Editing a minibinder against a bacterial DUF4258 domain-containing protein

The starting design is a 73-residue minibinder, with two helices joined by an acidic loop, that lies across helices and strands of a bacterial DUF4258 domain-containing protein.

Target sequence: MNNSEKDSILFEIITPLGFVVRTTVGYWNIISTVKHPIMQNRLEDVMQTLMSPDEIRVSKNDEKVFLFYRADGNKRWVCAVSKKLEIDGFLITAYRTSAIKEGILLWQK

Starting binder sequence: MSAWEVIRLIPAFIKAMMEVDREEREAERRLRRRGGGDDDDDEPFNPEARKRFRSKLITEGAKLILRFLRRAA

Here is the predicted structure of the unmutated complex.
Amino acid sequence: MNNSEKDSILFEIITPLGFVVRTTVGYWNIISTVKHPIMQNRLEDVMQTLMSPDEIRVSKNDEKVFLFYRADGNKRWVCAVSKKLEIDGFLITAYRTSAIKEGILLWQK
Amino acid sequence: MSAWEVIRLIPAFIKAMMEVDREEREAERRLRRRGGGDDDDDEPFNPEARKRFRSKLITEGAKLILRFLRRAA
């Protein structure tokens, strides 16, 4: 993948909190191939989790870090984590989990 | 867009990424100790791969912020 392709905008999603979360092809490639390879074919699930989560939590360590959770089968969840910088949000990571493990409940569907 | 915003926002994003990565690793260790480590989360345990991952993530994270800040200019 060349530098031009890595810098391409992969998605821009308006969340229920009223701010946009975005990322690039290059950033997502690192998350989905190195950190969480199970997510390689789940980009659409991440986008849906940001756009239509079941609940949103805020990090205990950073009030501008939000954890978006969406149910994905029985007792499984997709989590998308973003940082809000001023008015825009940026994807930090995404993974699939058996439990909602972190954060303080901020918002529910 | 001011140069001051770039100087402030990139480090803020990098710091948040590193904190979240640290929290994820700690949560994963807790699950493994209890014997309940679900295979839905498969973060690599190889120290060399982890070091390369951190370097690449920092680079791509900075570029992500720059991409959108430059777009506003």

All structures and binding effects described here are computed, and none has been measured.

The binder's Phe13, Met17 and Val20 in helix 1, with Leu57, Leu64 and Phe68 in helix 2, cover a largely hydrophobic target surface that includes Tyr27, Phe90 and Ile92. Around it, binder Asp21 and Glu24 pair with target Lys35, and the loop approaches target Arg76 and Arg96. Each trial makes one edit to the incumbent, the best design so far.

1. What does E23D do in helix 1? It scores level with the starting design, which remains the incumbent. Aspartate is a carbon shorter than glutamate but keeps the hydrogen bond to target Asn61, so this contact appears to tolerate either length.

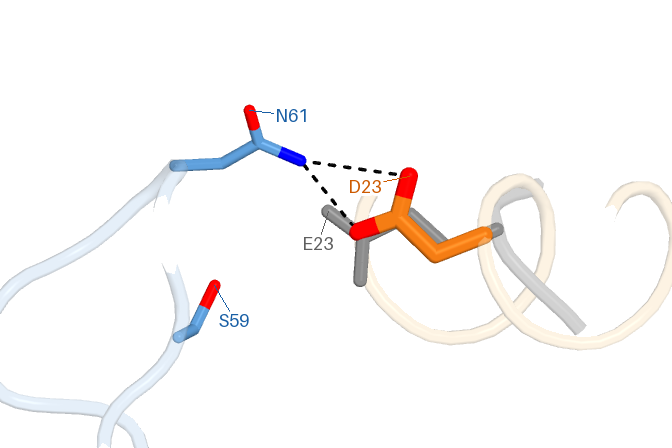
E23D beside target Ser59 and Asn61, with the old side chain gray, the new one orange and target residues blue. Here and below, any dashes link polar atoms that lie close in one sampled model; the description keeps to bonds found in a majority of the models.

2. How does L57V fare in helix 2? It is predicted to boost binding and becomes the incumbent. Leu57 rests against target Tyr27, Ile30 and Ile31, whereas the smaller valine makes no lasting contact, so the local change does not explain the gain. The binder's loop also shifts: Asp40 loses its salt bridges to target Arg76 and Arg96, Asp42 pairs with Arg76, and Glu43 reaches target Ile38. That rearrangement may contribute.

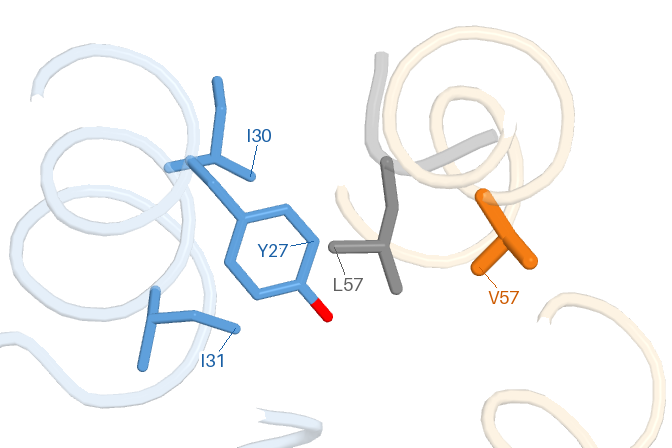
L57V with target Tyr27, Ile30 and Ile31.

3. What happens with E24D in helix 1? The design scores below the incumbent, and the edit is dropped. Glu24 forms a salt bridge with target Lys35, hydrogen-bonds to His36 and lies against Tyr95. Aspartate keeps only the salt bridge, suggesting that charge is not enough without the reach to engage the neighboring residues.

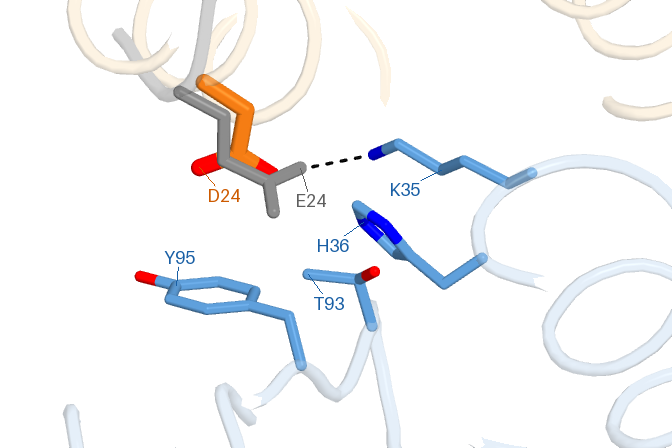
E24D with target Lys35, His36, Thr93 and Tyr95.

4. What comes of K63R in helix 2? This edit is predicted to boost binding and is carried forward alongside L57V. In the Val57 design, Lys63 has no stable hold on the target. Arginine hydrogen-bonds to the side chain and backbone of target Asn3, leans on Lys6 and forms a salt bridge with Asp7. The charge is unchanged, so the likely advantage is arginine's broad guanidinium group, which can serve several partners at once.

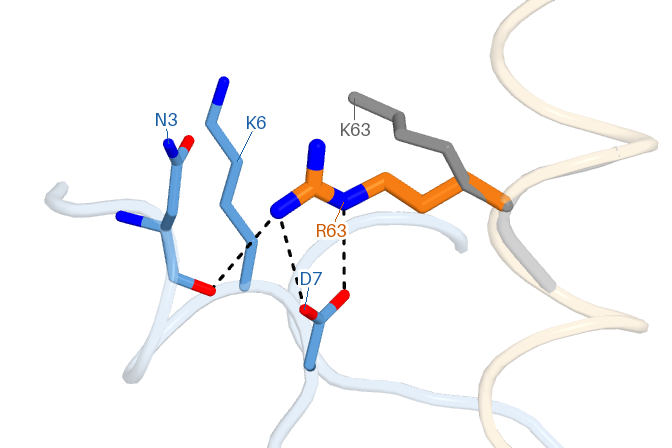
K63R with target Asn3, Lys6 and Asp7.

5. How does the loop respond to E43P? The edit is predicted to diminish binding and is set aside. In the incumbent, Glu43 nestles against target His36 and Ile38, hydrogen-bonding to the histidine and to the isoleucine's backbone. Proline retains none of this. Its ring also constrains the loop, but the lost contacts could suffice to explain the result.

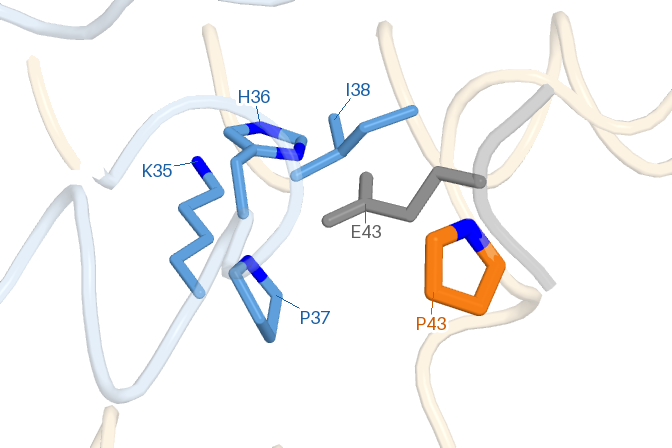
E43P with target Lys35, His36, Pro37 and Ile38.

6. What does E23D do now that Val57 and Arg63 are present? Again it scores about even, and the incumbent keeps Glu23. The hydrogen bond to target Asn61 survives as before. Binder Glu19 comes near the like-charged target Asp62, with no evident net cost.

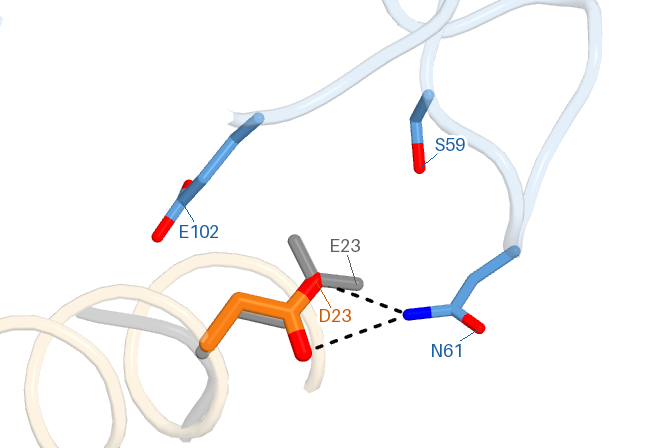
E23D with target Ser59, Asn61 and Glu102.

7. What is the effect of D21Q in helix 1? It scores below the incumbent and is not kept. Asp21 pairs with target Lys35, while the longer, neutral glutamine finds no steady partner. Binder Glu43 also loses its hydrogen bond to target His36 and its packing there and on Ile38. The missing salt bridge is a plausible cause, though the loop change may share in it.

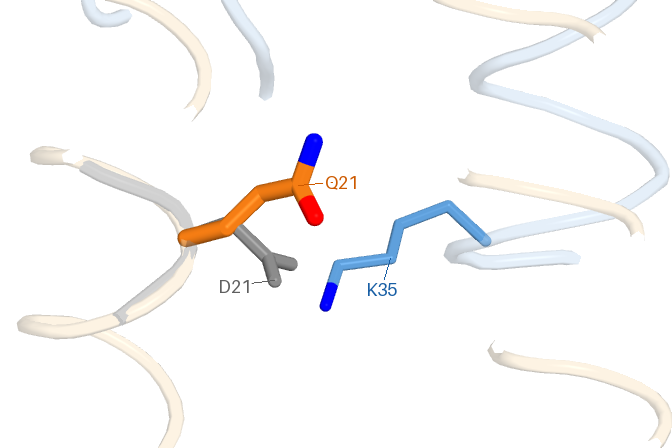
D21Q with target Lys35.

8. Where does E43I leave the design? It scores below the incumbent, so glutamate stays. Isoleucine settles against target Tyr95 instead of His36 and Ile38, and its side chain cannot hydrogen-bond. Binder Asp42 and Pro44 take up contact with His36, but apparently do not make up for the glutamate.

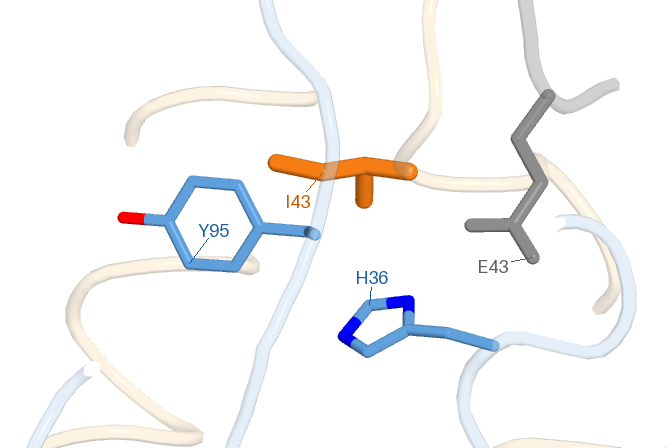
E43I with target His36 and Tyr95, the old binder overlaid on the new pose.

9. How does E24Q compare? Predicted binding is essentially unchanged, and the incumbent stands. Glutamine matches glutamate's length, keeps the contacts with target His36 and Tyr95, and replaces the salt bridge to Lys35 with a hydrogen bond. Taken with E24D, this suggests that reach and hydrogen bonding matter more here than charge.

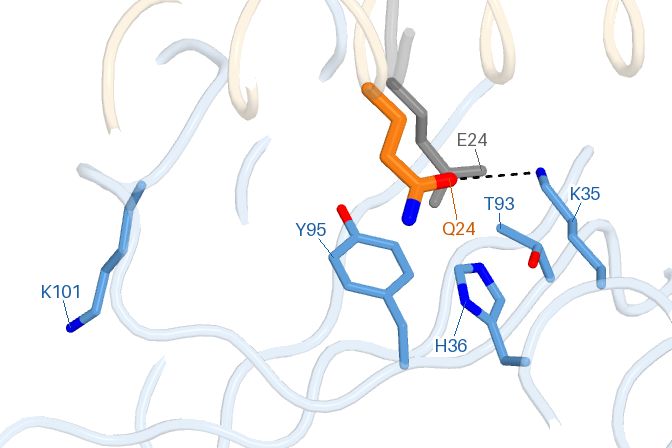
E24Q with target Lys35, His36, Thr93, Tyr95 and Lys101.

10. What follows from R67P in helix 2? It is predicted to diminish binding and is discarded. Arg67 stretches along target Asp7, Ile9 and Thr24 and hydrogen-bonds to the backbone of Asp7. Proline only grazes Asp7, and binder Arg63 slips off target Lys6. Proline also lacks the backbone hydrogen a helix relies on, so strain may add to the cost of the lost contacts.

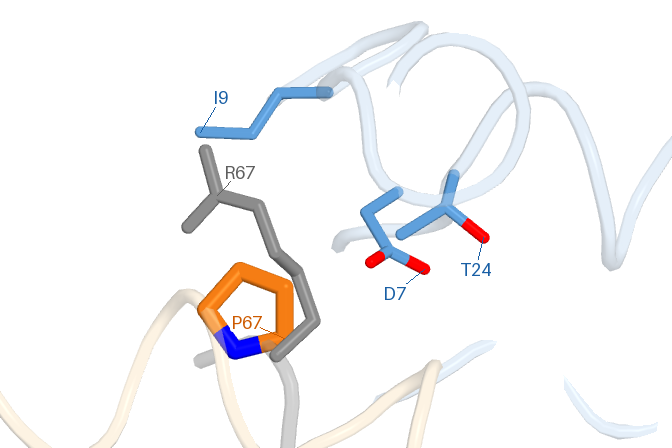
R67P with target Asp7, Ile9 and Thr24.

11. What does F53W bring to helix 2? It scores on a par with the incumbent, which retains phenylalanine. Phe53 sits against target Ile30, Ile31 and Lys35. Tryptophan preserves that packing and extends to Tyr27, so the site seems to have room for a larger ring without rewarding it.

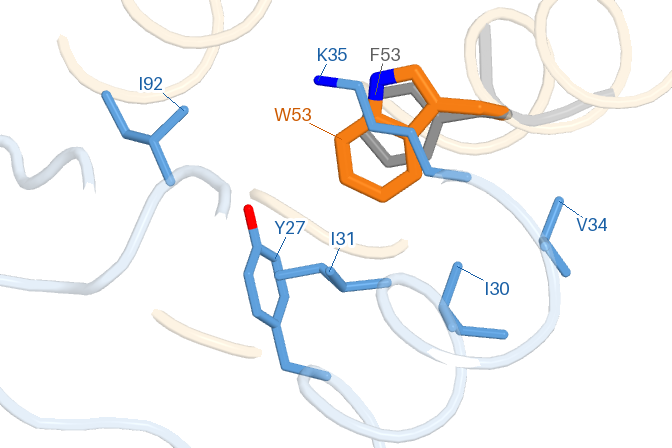
F53W with target Tyr27, Ile30, Ile31, Val34, Lys35 and Ile92.

12. How does A16W play out in helix 1? It scores far below the incumbent and is rejected. Ala16 fits against target Lys83. Tryptophan also touches Lys83 and adds Leu85 and a hydrogen bond to Asp62, but binder Phe13 loses Lys83 and Leu85, and binder Arg8 loses its salt bridge to target Glu86. The bulky ring probably crowds its neighbors away from the target, costing more than its own contacts supply.

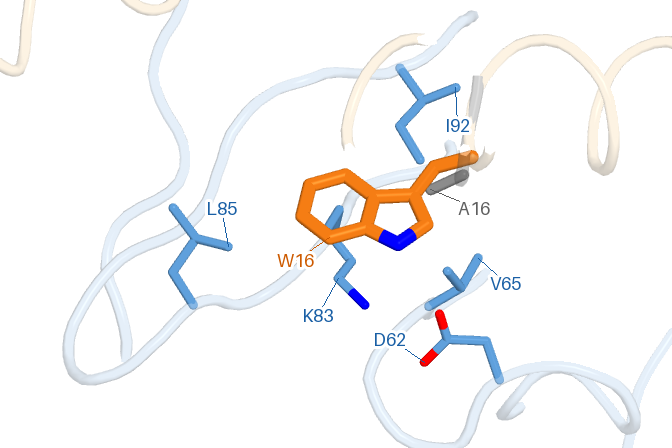
A16W with target Asp62, Val65, Lys83, Leu85 and Ile92.

13. What about F53I? This edit is predicted to diminish binding, and Phe53 stays. Isoleucine touches target Val34 but gives up Ile30, Ile31 and Lys35, while binder Glu43 loses contacts with target His36 and Ile38. Since tryptophan is tolerated, the patch appears to need a broad aromatic face more than hydrophobicity alone.

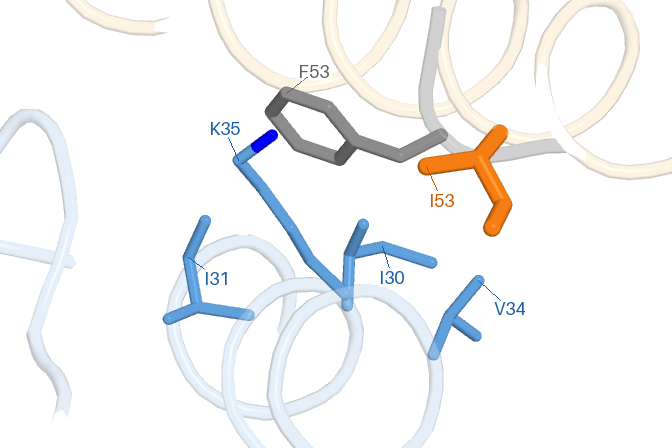
F53I with target Ile30, Ile31, Val34 and Lys35.

14. What does E43A do in the loop? The design scores below the incumbent and is passed over. Alanine makes no persistent target contact in place of glutamate's hold on His36 and Ile38. It has neither proline's rigidity nor isoleucine's bulk, which points to the missing glutamate as the shared problem.

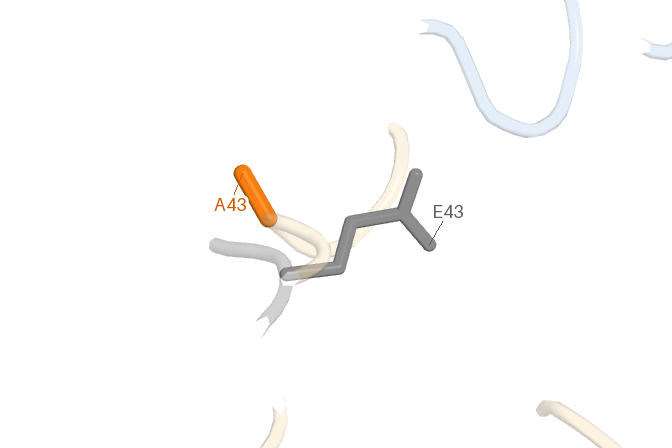
E43A, with the old binder overlaid on the new pose and no target residue near enough to draw.

15. And how does E43V fare? It is predicted to diminish binding, leaving the incumbent in place. Valine, short and nonpolar, also fails to engage target His36 or Ile38. Every replacement tried here removes both the charge and the side-chain hydrogen bonding, so the trials cannot separate the two.

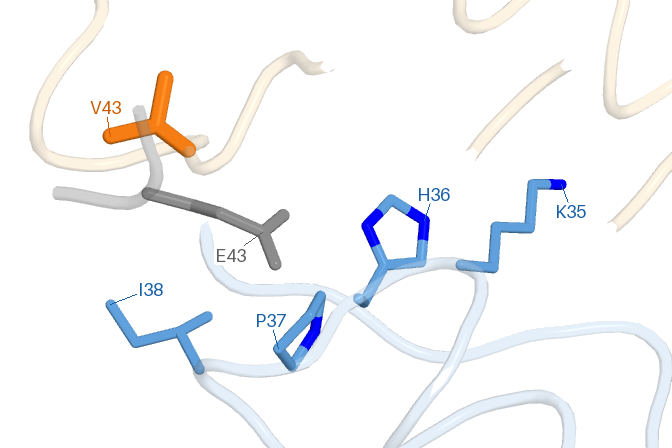
E43V with target Lys35, His36, Pro37 and Ile38.

16. What results from E24I in helix 1? It scores below the incumbent and is not adopted. Isoleucine still lies against target Tyr95 but cannot make the polar links to Lys35 and His36, and binder Glu43 again loses contacts with His36 and Ile38. Glutamate and glutamine reach His36 while aspartate and isoleucine do not, so that hydrogen bond may be what distinguishes them.

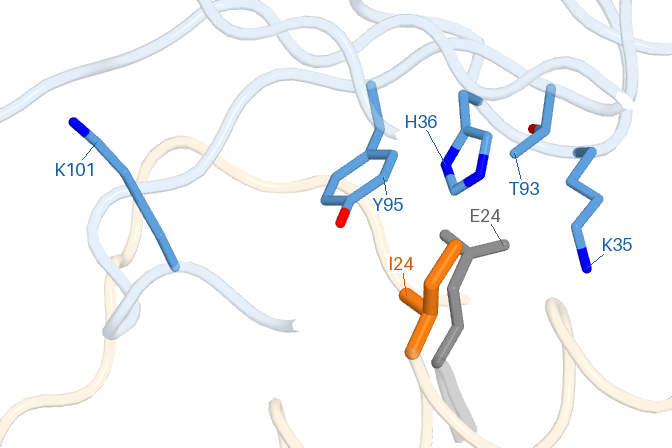
E24I with target Lys35, His36, Thr93, Tyr95 and Lys101.

The best design overall carries L57V and K63R. It scores above the starting design, and its interface is predicted with confidence.

Final binder sequence: MSAWEVIRLIPAFIKAMMEVDREEREAERRLRRRGGGDDDDDEPFNPEARKRFRSKVITEGARLILRFLRRAA

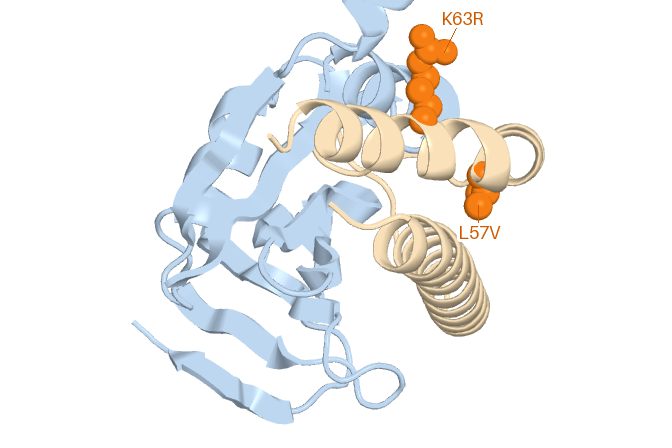
The final complex, with the target pale blue, the binder pale orange and the changed side chains, Val57 and Arg63, as orange spheres.

Against this target, the predictions favor a hydrophobic center bordered by polar side chains of suitable reach. In the final model, binder Phe13, Met17, Val20, Leu64, Ile65 and Phe68 cover the surface around target Tyr27, Phe90 and Ile92, though no trial edits them. Binder position 53 does best with an aromatic ring against target Ile30, Ile31 and Lys35. Valine is preferred to leucine at 57, for reasons the contacts leave unclear, and alanine is strongly preferred to tryptophan at 16.

Around target Lys35, His36 and Ile38, the predictions favor binder aspartate at 21, glutamate or glutamine at 24, and glutamate at 43, while position 23 accepts either acid. Near target Asn3 and Asp7, they favor binder arginines at 63 and 67. The changes to avoid are bulk at 16, glutamine at 21, a shorter or nonpolar side chain at 24, nonpolar residues at 43, isoleucine in place of the ring at 53, and proline at 67.